The target is the carboxypeptidase regulatory-like domain-containing protein from Bdellovibrionota, quite possibly one domain of it: MKFVLFLLLFTLGAHASDSTIEGKVSIPADCSKKAMVWLSLDKENYKERLLLMHTEVPQGGTYRFYVKPGNYQVRASDESGCEFMKRVQVKGPQIENIQLVKK
The binder is a nanobody, numbered straight along its chain, and it started as: DVQLVESGGGLVQAGGSLRVSCAASGRIFSTAAIGWFRQAPGKEREFVAAILWFFGNTYYADSVKGRFTISRDSAKNTVYLQMNSLKPEDTAVYYCAASTRSVVNLVGRADEYNYWGQGTQVTVSS

In silico complex, binder last:
Amino acid sequence: MKFVLFLLLFTLGAHASDSTIEGKVSIPADCSKKAMVWLSLDKENYKERLLLMHTEVPQGGTYRFYVKPGNYQVRASDESGCEFMKRVQVKGPQIENIQLVKK
Amino acid sequence: DVQLVESGGGLVQAGGSLRVSCAASGRIFSTAAIGWFRQAPGKEREFVAAILWFFGNTYYADSVKGRFTISRDSAKNTVYLQMNSLKPEDTAVYYCAASTRSVVNLVGRADEYNYWGQGTQVTVSS
């Protein structure tokens, strides 16, 4: 039915004012014992807010950022050259586990 | 603490090219962004370009876009500003800056940067 489909597409955004992106950080044994996790809005214009944030997380630890819905970049790196990078669209509470990879 | 040392400034003719360098040392693991700012005599400091250290995204002021290129050599912990098609109005002291703040919102604002180099003079003759 056209009317039912139209109602399903028009959800209220009131519950999307704030959200989270969180997860576990896995660091291989031949990497460092901790990593820096970075988050930024995926913007190209320097006049736009980036919300560039970071937190340090030990191996097996968790991270959490409180953010509005949007398109983000997530990056993790350690001091030994292990890294992770992913673009993420946040629409609600988001789990993004991070597995660093040795390069 | 981050230390920044600029080099490569000098005198160049209009239409010419010059590359300035910013060598970073100290605790650079927590560096969010490196930016270039410039200040001509009697003027306010203005944004030129920035790079997000770990993400690699680059940003340019409208007045230099297409002429200047910011880049990073992570092996040398050095940021470069390649300046092409130089104009007399590009004459300024060029400052390298770093932000280690826990949150950076506007990479073009000088008050986002908590470490600054000494500056290097660029002079473009007509």
Every structure here, and every call of stronger or weaker binding, came out of a computer; none of it has been checked at the bench.

Round one put glutamate in place of Phe54, histidine in place of Arg101 and methionine in place of Val107. The interaction made by this triple variant was predicted to lose a lot of strength against the starting design, so the start stayed the current lead. Phe54, in CDR2, had packed on the target's Trp38 and Ser77, with its backbone hydrogen bonded to Arg75. In CDR3, Arg101 only grazed the target's His54, while Val107 packed on Tyr46 and Leu50. The variant couldn't be placed reliably, so there are no new contacts to read. A charged glutamate is probably a poor stand-in for an aromatic ring against tryptophan, but the three swaps can't be separated.

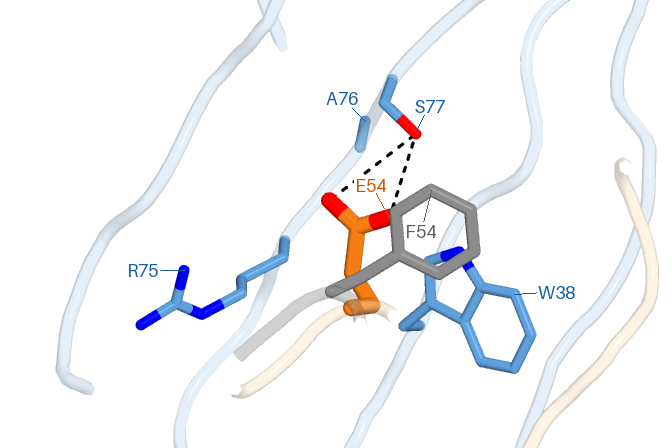
Phenylalanine (gray) and glutamate (orange) at binder position 54, with the target's Trp38, Arg75, Ala76 and Ser77 in blue. Throughout, dashed lines are the polar contacts of just the one model drawn; a bond that most other predictions lack is treated as absent in the text.

Round two was a single swap, phenylalanine in place of Leu106 in CDR3. I'd call it a predicted winner for binding the target, and it became the current lead. Leu106 had packed on the target's Glu48 and Arg49; Phe106 kept both and reached Lys47 as well. The likely reason is size: the bigger ring covers more of this loop.

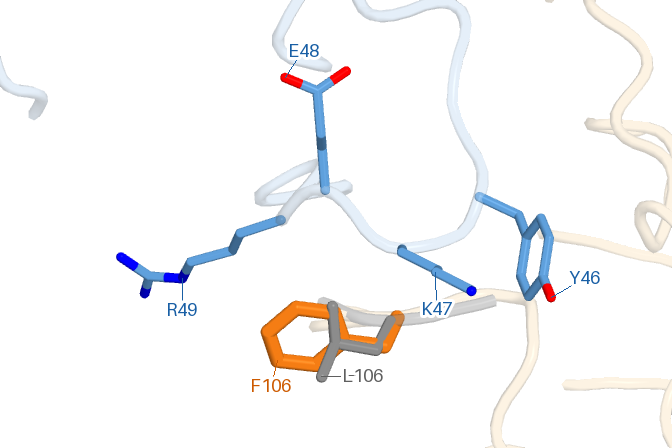
Phenylalanine in place of Leu106, with the target's Tyr46, Lys47, Glu48 and Arg49.

Round three brought tyrosine in place of Ser30, aspartate in place of Asn57 and isoleucine in place of Val107. Predicted call: the set enhanced binding, and all three swaps were carried forward. Ser30, in CDR1, had made only glancing contact with the target. Tyr30 hydrogen bonded to Lys34 and Glu56 and packed on Met36 and Glu56. In CDR2, Asn57 had hydrogen bonded to the target's Gln73; Asp57 made a salt bridge with Arg75 instead. Ile107 packed on Tyr46 and Leu50, just as the valine had. My guess is that the new polar and charged pairings helped, though no one swap can claim the gain.

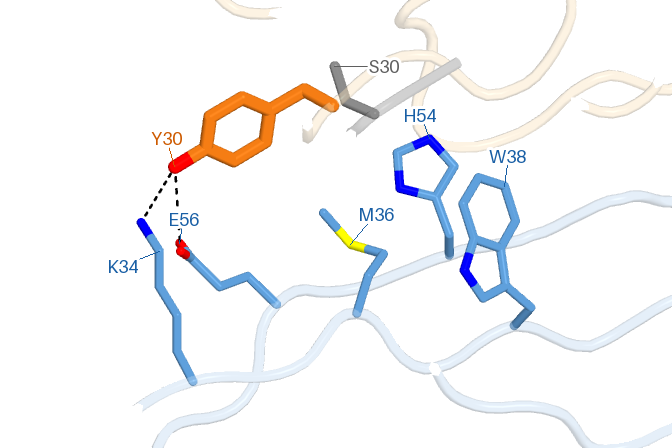
Tyrosine in place of Ser30, with the target's Lys34, Met36, Trp38, His54 and Glu56.

Round four tried leucine in place of Tyr30, arginine in place of Tyr59 and leucine in place of Phe106. Modeling suggested that the binder lost a great deal of affinity for the target, so the lead stood. Leu30 dropped the hydrogen bonds to Lys34 and Glu56 and hardly met the target at all. In CDR2, Tyr59 had packed on Glu44 and Tyr46; Arg59 traded that for a side-chain hydrogen bond to the backbone of Lys43. Leu106 held on to Arg49 but not Glu48. Leucine has no polar group to replace what Tyr30 was doing, which may be part of the loss.

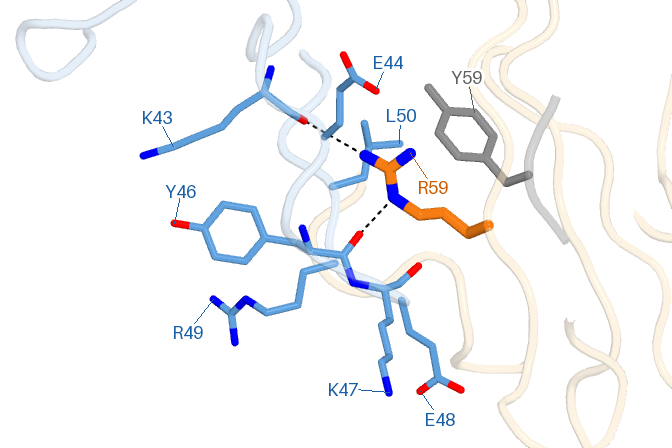
Arginine in place of Tyr59, with the target's Lys43, Glu44, Tyr46, Lys47, Glu48, Arg49 and Leu50.

Round five was asparagine in place of Ser102, on its own, in CDR3. With it in place, predicted binding fell sharply, and serine stayed. The backbone pairing between residue 102 and the target's His54 survived the swap. What disappeared was a neighboring backbone hydrogen bond, from Asn105 to the target's Leu51. That seems too small a change to account for so large a drop, so the contacts leave this one mostly unexplained.

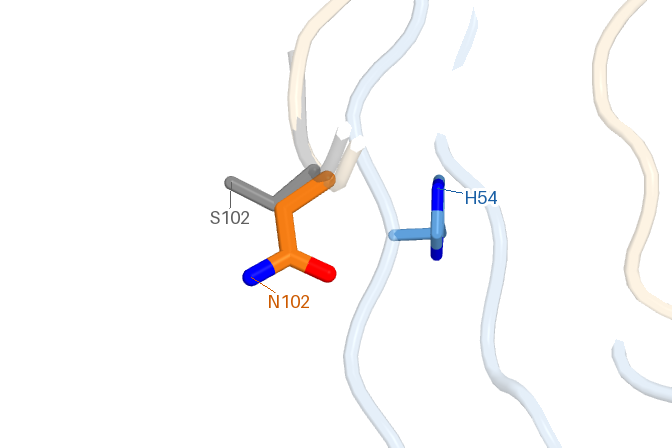
Asparagine in place of Ser102, with the target's His54.

Round six put leucine at three CDR3 positions, in place of Val104, Phe106 and Gly108. The interaction made by this variant was predicted to lose strength against the current lead, which didn't change. Leu104 kept the backbone pairing with the target's Leu52 and added side-chain packing on it. Leu108 packed on Lys47, where Gly108 had only brushed Tyr46. Leu106, though, gave up Glu48 and kept just Arg49. The smaller side chain at 106 may have cost more than the other two brought in, but the set doesn't isolate it.

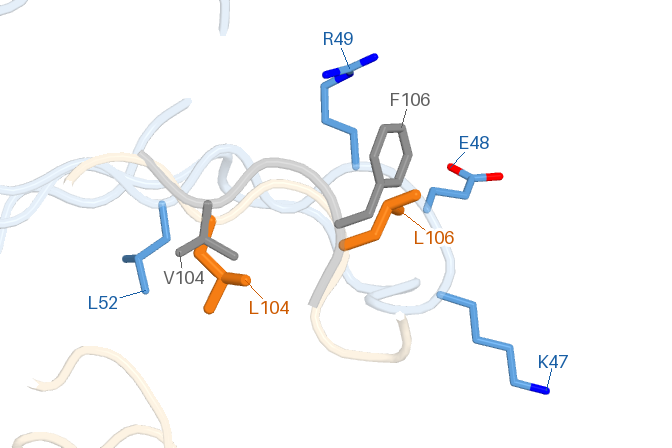
Leucine in place of Val104 and Phe106, with the target's Lys47, Glu48, Arg49 and Leu52.

Round seven combined isoleucine in place of Thr31, phenylalanine in place of Tyr59 and leucine in place of Arg101. I'd call the trio a predicted winner for binding the target, and it became the current lead. Phe59 kept the packing on Glu44 and Tyr46 and added Leu50. Ile31, in CDR1, touched Trp38 as lightly as the threonine had, and residue 101 kept its backbone hydrogen bond to His54. Losing the tyrosine's polar hydroxyl may suit the greasy Leu50, but the other two swaps could have contributed.

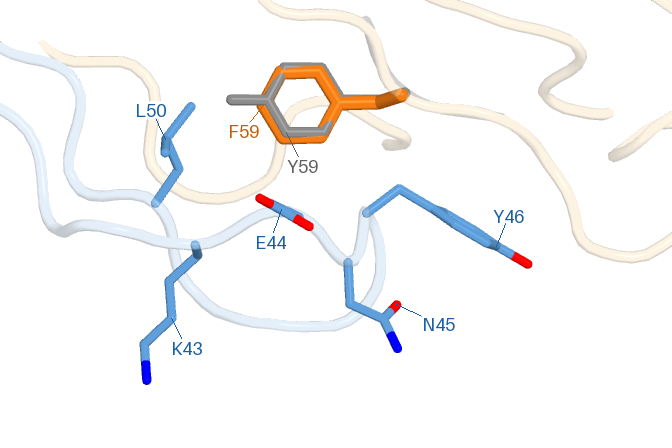
Phenylalanine in place of Tyr59, with the target's Lys43, Glu44, Asn45, Tyr46 and Leu50.

Round eight tried glutamate in place of the binder's Leu52, valine in place of Leu101 and proline in place of Val104. Predicted call: binding was strongly reduced, and the lead held. The binder's Leu52, in CDR2, had packed on the target's own Leu52. Leu101 had its backbone bond to His54, and Val104 paired backbone to backbone with the target's Leu51 and Leu52. No trustworthy placement came back for the variant. Proline is a poor partner for backbone pairing, a plausible problem at 104, though the swaps weren't tested apart.

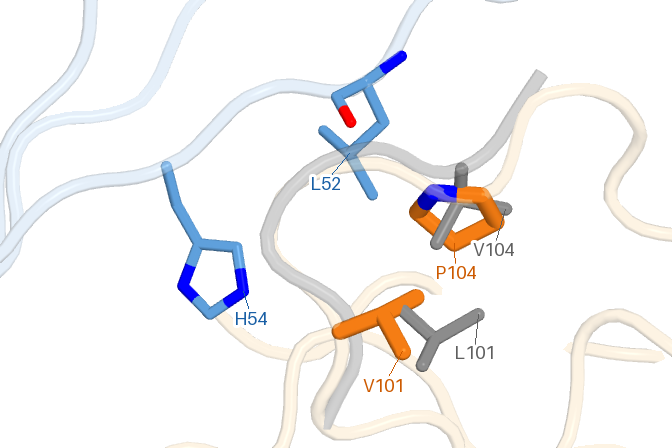
Proline in place of Val104 and valine in place of Leu101, laid onto the earlier design's pose, with the target's Leu52 and His54.

Round nine put asparagine in place of Tyr30, valine in place of Phe59 and threonine in place of Ser102. Modeling suggested that the binder lost much of its affinity for the target, and the lead was kept. Asn30 lost the hydrogen bonds to Lys34 and Glu56 and just skimmed Met36. Val59 packed on Tyr46 but no longer on Glu44 or Leu50. Thr102 still paired with His54 through its backbone. Two large side chains became small ones, which probably left the target less well covered.

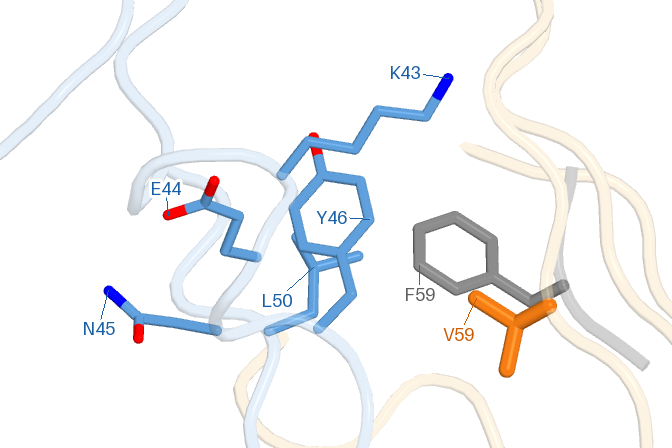
Valine in place of Phe59, with the target's Lys43, Glu44, Asn45, Tyr46 and Leu50.

Round ten was tyrosine in place of Phe29, with leucine in place of both Phe106 and Gly108. With these in place, predicted binding fell a long way, and the lead didn't move. Phe29, in CDR1, had packed on the target's Lys34, Ala35, Met36, Asp78 and Glu79. Tyr29 gained side-chain hydrogen bonds to the backbone of Met36 and Ser77 but let go of Lys34 and Ala35. Tyr30 next door lost its bond to Lys34, and Leu106 lost Lys47. The new hydrogen bonds apparently didn't make up for the lost contacts.

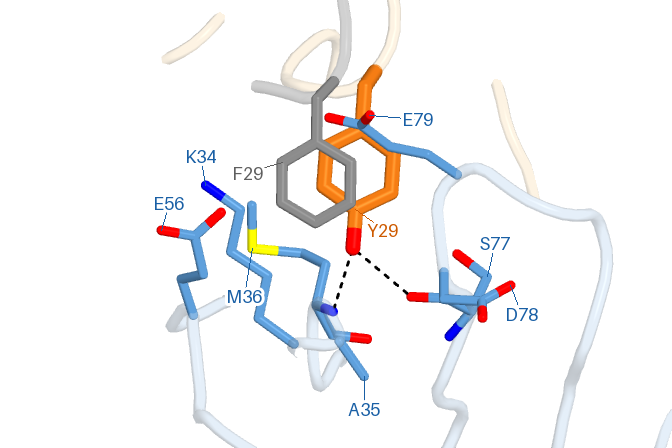
Tyrosine in place of Phe29, with the target's Lys34, Ala35, Met36, Glu56, Ser77, Asp78 and Glu79.

Round eleven made four swaps: phenylalanine in place of Tyr30, leucine in place of Phe54 and of Phe55, and threonine in place of Val103. The interaction made by this variant was predicted to be far weaker than the current lead's, so nothing carried over. Phe30 packed on Glu56 but lost its hydrogen bonds and Met36. Leu54 still packed on Trp38 and Ser77. Leu55 kept Trp38 and Arg75, gained a backbone hydrogen bond to Arg75, and lost Ala76 and Ser77. Thr103 still packed on Met53. Replacing two aromatic rings with smaller leucines beside a tryptophan may have hurt, but the blame is shared.

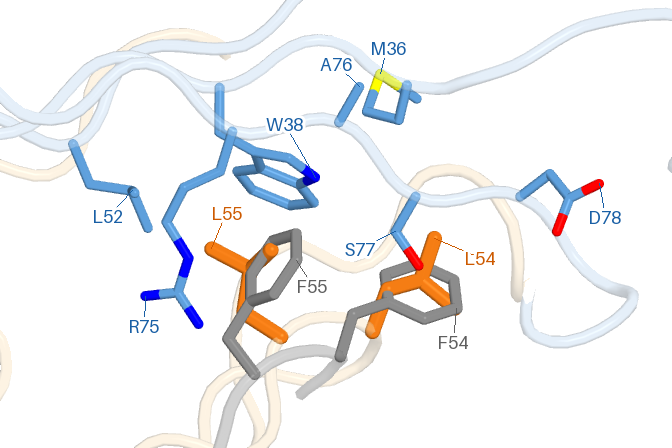
Leucine in place of Phe55 and Phe54, with the target's Met36, Trp38, Leu52, Arg75, Ala76, Ser77 and Asp78.

Round twelve tried lysine in place of Asp57, tyrosine in place of Phe59 and proline in place of Ser102. I'd call the set a heavy predicted loser for binding the target, and the lead remained. Asp57 had its salt bridge with Arg75, Phe59 its packing on Glu44, Tyr46 and Leu50, and Ser102 its backbone pairing with His54. The variant gave no dependable pose. Lysine would set positive charge against the target's Arg75, a likely contributor.

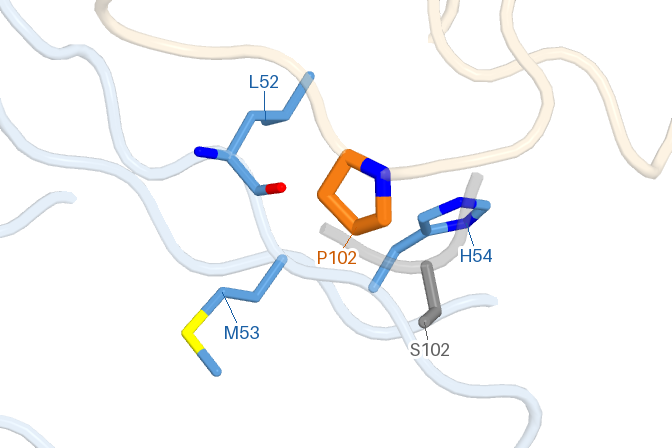
Proline in place of Ser102, laid onto the earlier design's pose, with the target's Leu52, Met53 and His54.

Round thirteen put glutamine in place of Ser102, aspartate in place of Asn105 and histidine in place of Phe106. Predicted call: binding was greatly reduced, and the lead stayed put. Asn105 had packed on Arg49 and hydrogen bonded to it, while its backbone paired with Leu50. Phe106 had covered Lys47, Glu48 and Arg49. The variant's position on the target was too uncertain to read. Histidine is smaller and more polar than phenylalanine, so it may cover that loop less well.

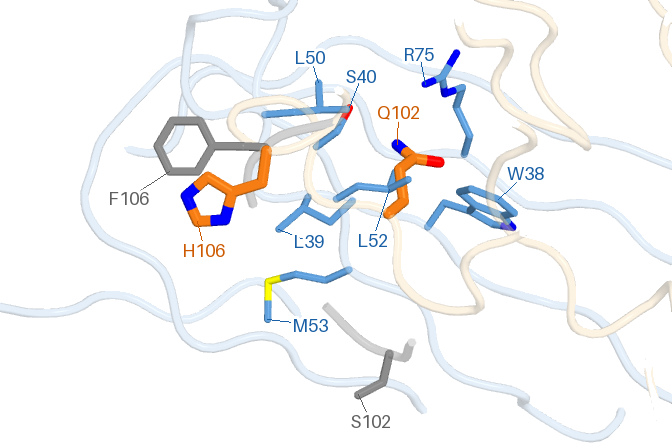
Glutamine in place of Ser102 and histidine in place of Phe106, laid onto the earlier design's pose, with the target's Trp38, Leu39, Ser40, Leu50, Leu52, Met53 and Arg75.

Round fourteen tested aspartate in place of Asn105 alone. Modeling suggested that the binder lost a great deal of affinity for the target, and asparagine stayed. This is an odd one: a negative side chain facing Arg49 looks sensible on charge. Yet the model couldn't settle on a pose, and the contacts offer no explanation.

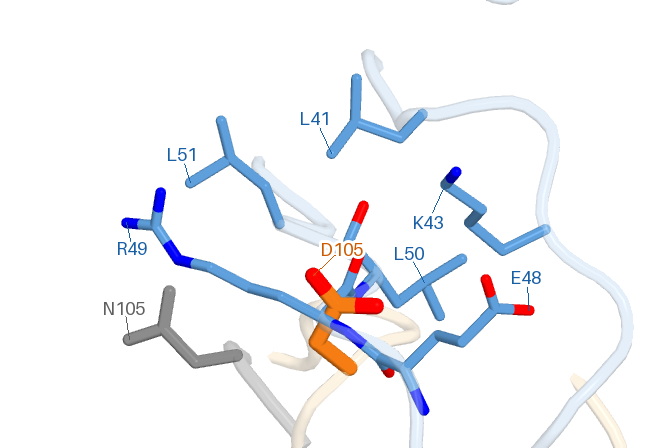
Aspartate in place of Asn105, laid onto the earlier design's pose, with the target's Leu41, Lys43, Glu48, Arg49, Leu50 and Leu51.

Round fifteen paired that same aspartate in place of Asn105 with serine in place of Tyr30, proline in place of Ala32 and tyrosine in place of Phe59. With all four in place, predicted binding fell, and the lead was unchanged. This time Asp105 was placed, forming a salt bridge with Arg49 and backbone pairings with Leu50 and Leu51. Pro32 and Tyr59 kept the contacts of the residues they replaced. Ser30 had no lasting contact with the target, so losing the large, polar tyrosine there is the likeliest cost.

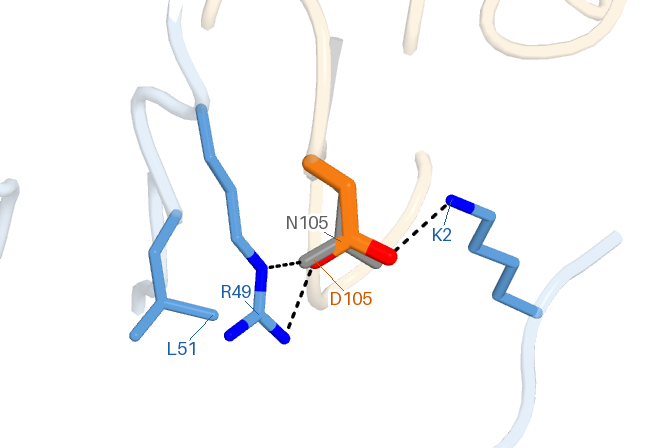
Aspartate in place of Asn105, with the target's Lys2, Arg49 and Leu51.

Round sixteen put tyrosine in place of Phe54, glutamate in place of Asp57 and glutamate in place of Phe106. The interaction made by this variant was predicted to lose a lot of strength against the current lead, which stood. Phe54 had packed on Trp38 and Ser77, Asp57 had bridged to Arg75, and Phe106 had lain over Lys47, Glu48 and Arg49. No pose was reliable enough to compare. Glutamate at 106 gives up the aromatic ring, a probable weakness, but the set can't pin it down.

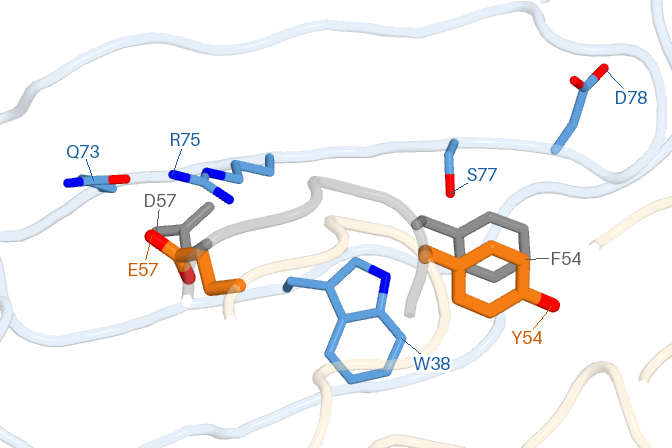
Tyrosine in place of Phe54 and glutamate in place of Asp57, with the target's Trp38, Gln73, Arg75, Ser77 and Asp78.

Round seventeen tried tyrosine in place of both Phe55 and Phe106, plus asparagine in place of Gly108. I'd call it a clear predicted loser for binding the target, by a large margin, and the lead was kept. Tyr55 held every contact of the phenylalanine and added a side-chain hydrogen bond to the backbone of Ala76. Asn108 packed on Tyr46. Only Tyr106 slipped, losing Lys47. On contacts alone, I can't explain a drop this big.

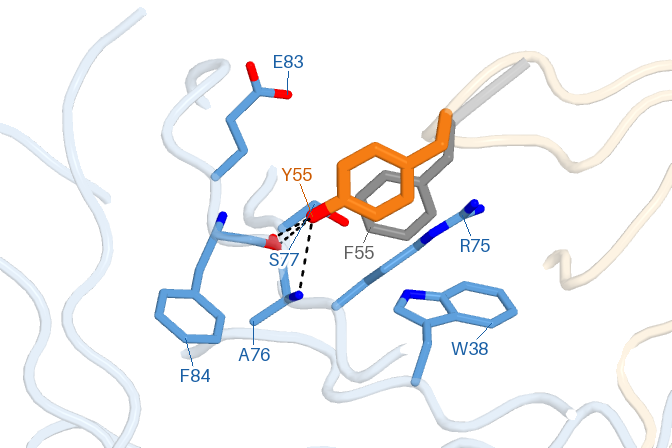
Tyrosine in place of Phe55, with the target's Trp38, Arg75, Ala76, Ser77, Glu83 and Phe84.

Round eighteen put isoleucine in place of Phe29, Phe59 and Val104, and glutamine in place of Leu101. Predicted call: binding was strongly reduced, with no change of lead. Phe29 and Phe59 had been two of the broad aromatic contacts, one at Met36 and its neighbors, the other at Tyr46 and Leu50. The variant found no convincing pose. Isoleucine is greasy but not aromatic, and that may not be enough at 29 and 59.

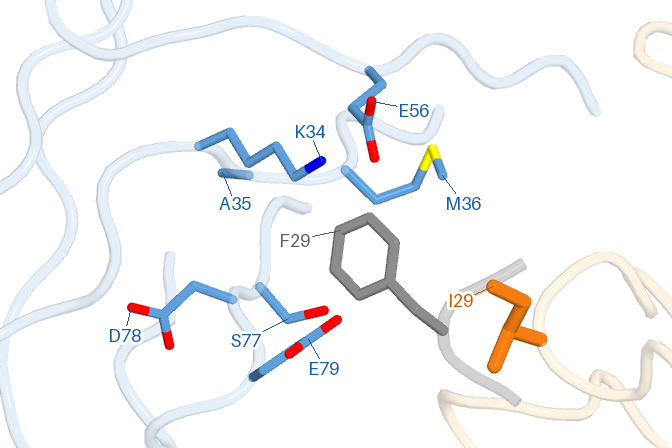
Isoleucine in place of Phe29, with the target's Lys34, Ala35, Met36, Glu56, Ser77, Asp78 and Glu79.

Round nineteen combined threonine in place of Ile28, asparagine in place of Thr58, isoleucine in place of Val104 and aspartate in place of Asn105. Modeling suggested that the binder gained affinity for the target, and the set became the current lead. Asp105 made the salt bridge with Arg49 and paired with Leu50 and Leu51 through its backbone. Ile104 kept its backbone pairings and now packed on the target's Leu52. Residues 28 and 58 did little at the interface before or after. Opposite charges at 105 and Arg49 probably helped, but only in this company, since the same aspartate failed alone.

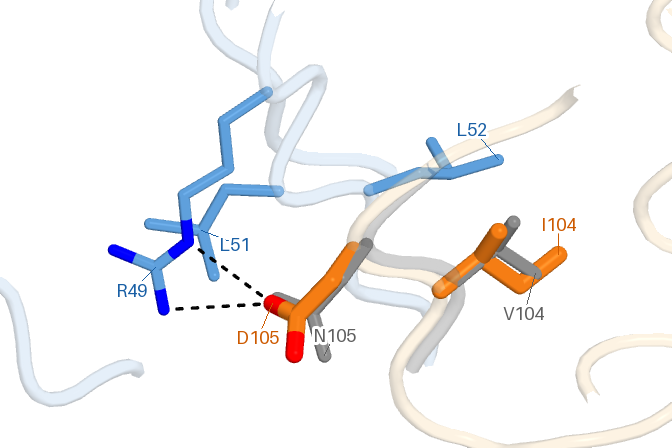
Aspartate in place of Asn105 and isoleucine in place of Val104, with the target's Arg49, Leu51 and Leu52.

That lead is the best design overall, predicted to bind far better than the start: DVQLVESGGGLVQAGGSLRVSCAASGRTFYIAAIGWFRQAPGKEREFVAAILWFFGDNFYADSVKGRFTISRDSAKNTVYLQMNSLKPEDTAVYYCAASTLSVIDFIGRADEYNYWGQGTQVTVSS

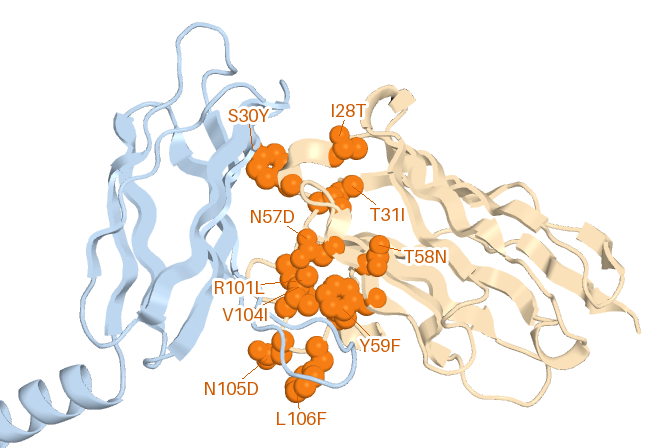
The whole final complex, target in pale blue and binder in pale orange, with side chains that differ from the start shown as orange spheres.

So what does this target want? The predictions favor aromatic side chains over its exposed greasy patches: Phe29 by Met36, Phe54 and Phe55 by Trp38, and Phe59 by Tyr46 and Leu50. Every replacement tried at 29, 54 and 55 lost, tyrosine included, though always in company. Phe106 has the firmest support, because it beat leucine as a lone swap. Position 30 favors tyrosine, large and polar at once; leucine, asparagine, phenylalanine and serine all sat in losing sets.

The target's basic residues favor acidic partners: Asp57 for Arg75, Asp62 for Lys47 and Asp105 for Arg49. Treat 105 with care, since it paid off only alongside other swaps. In CDR3, keep the backbone pairing with the target's strand, with Ser102 at His54 and a branched, greasy residue at 104. Isoleucine at 104 appeared in both a losing and a winning set, so it isn't a sure thing.

As for what to avoid, the predictions speak against changing Ser102 at all, since even asparagine alone was costly. They also give no encouragement to proline at 102 or 104, lysine at 57, or anything bulkier than glycine at 108, although those were only ever tested in groups.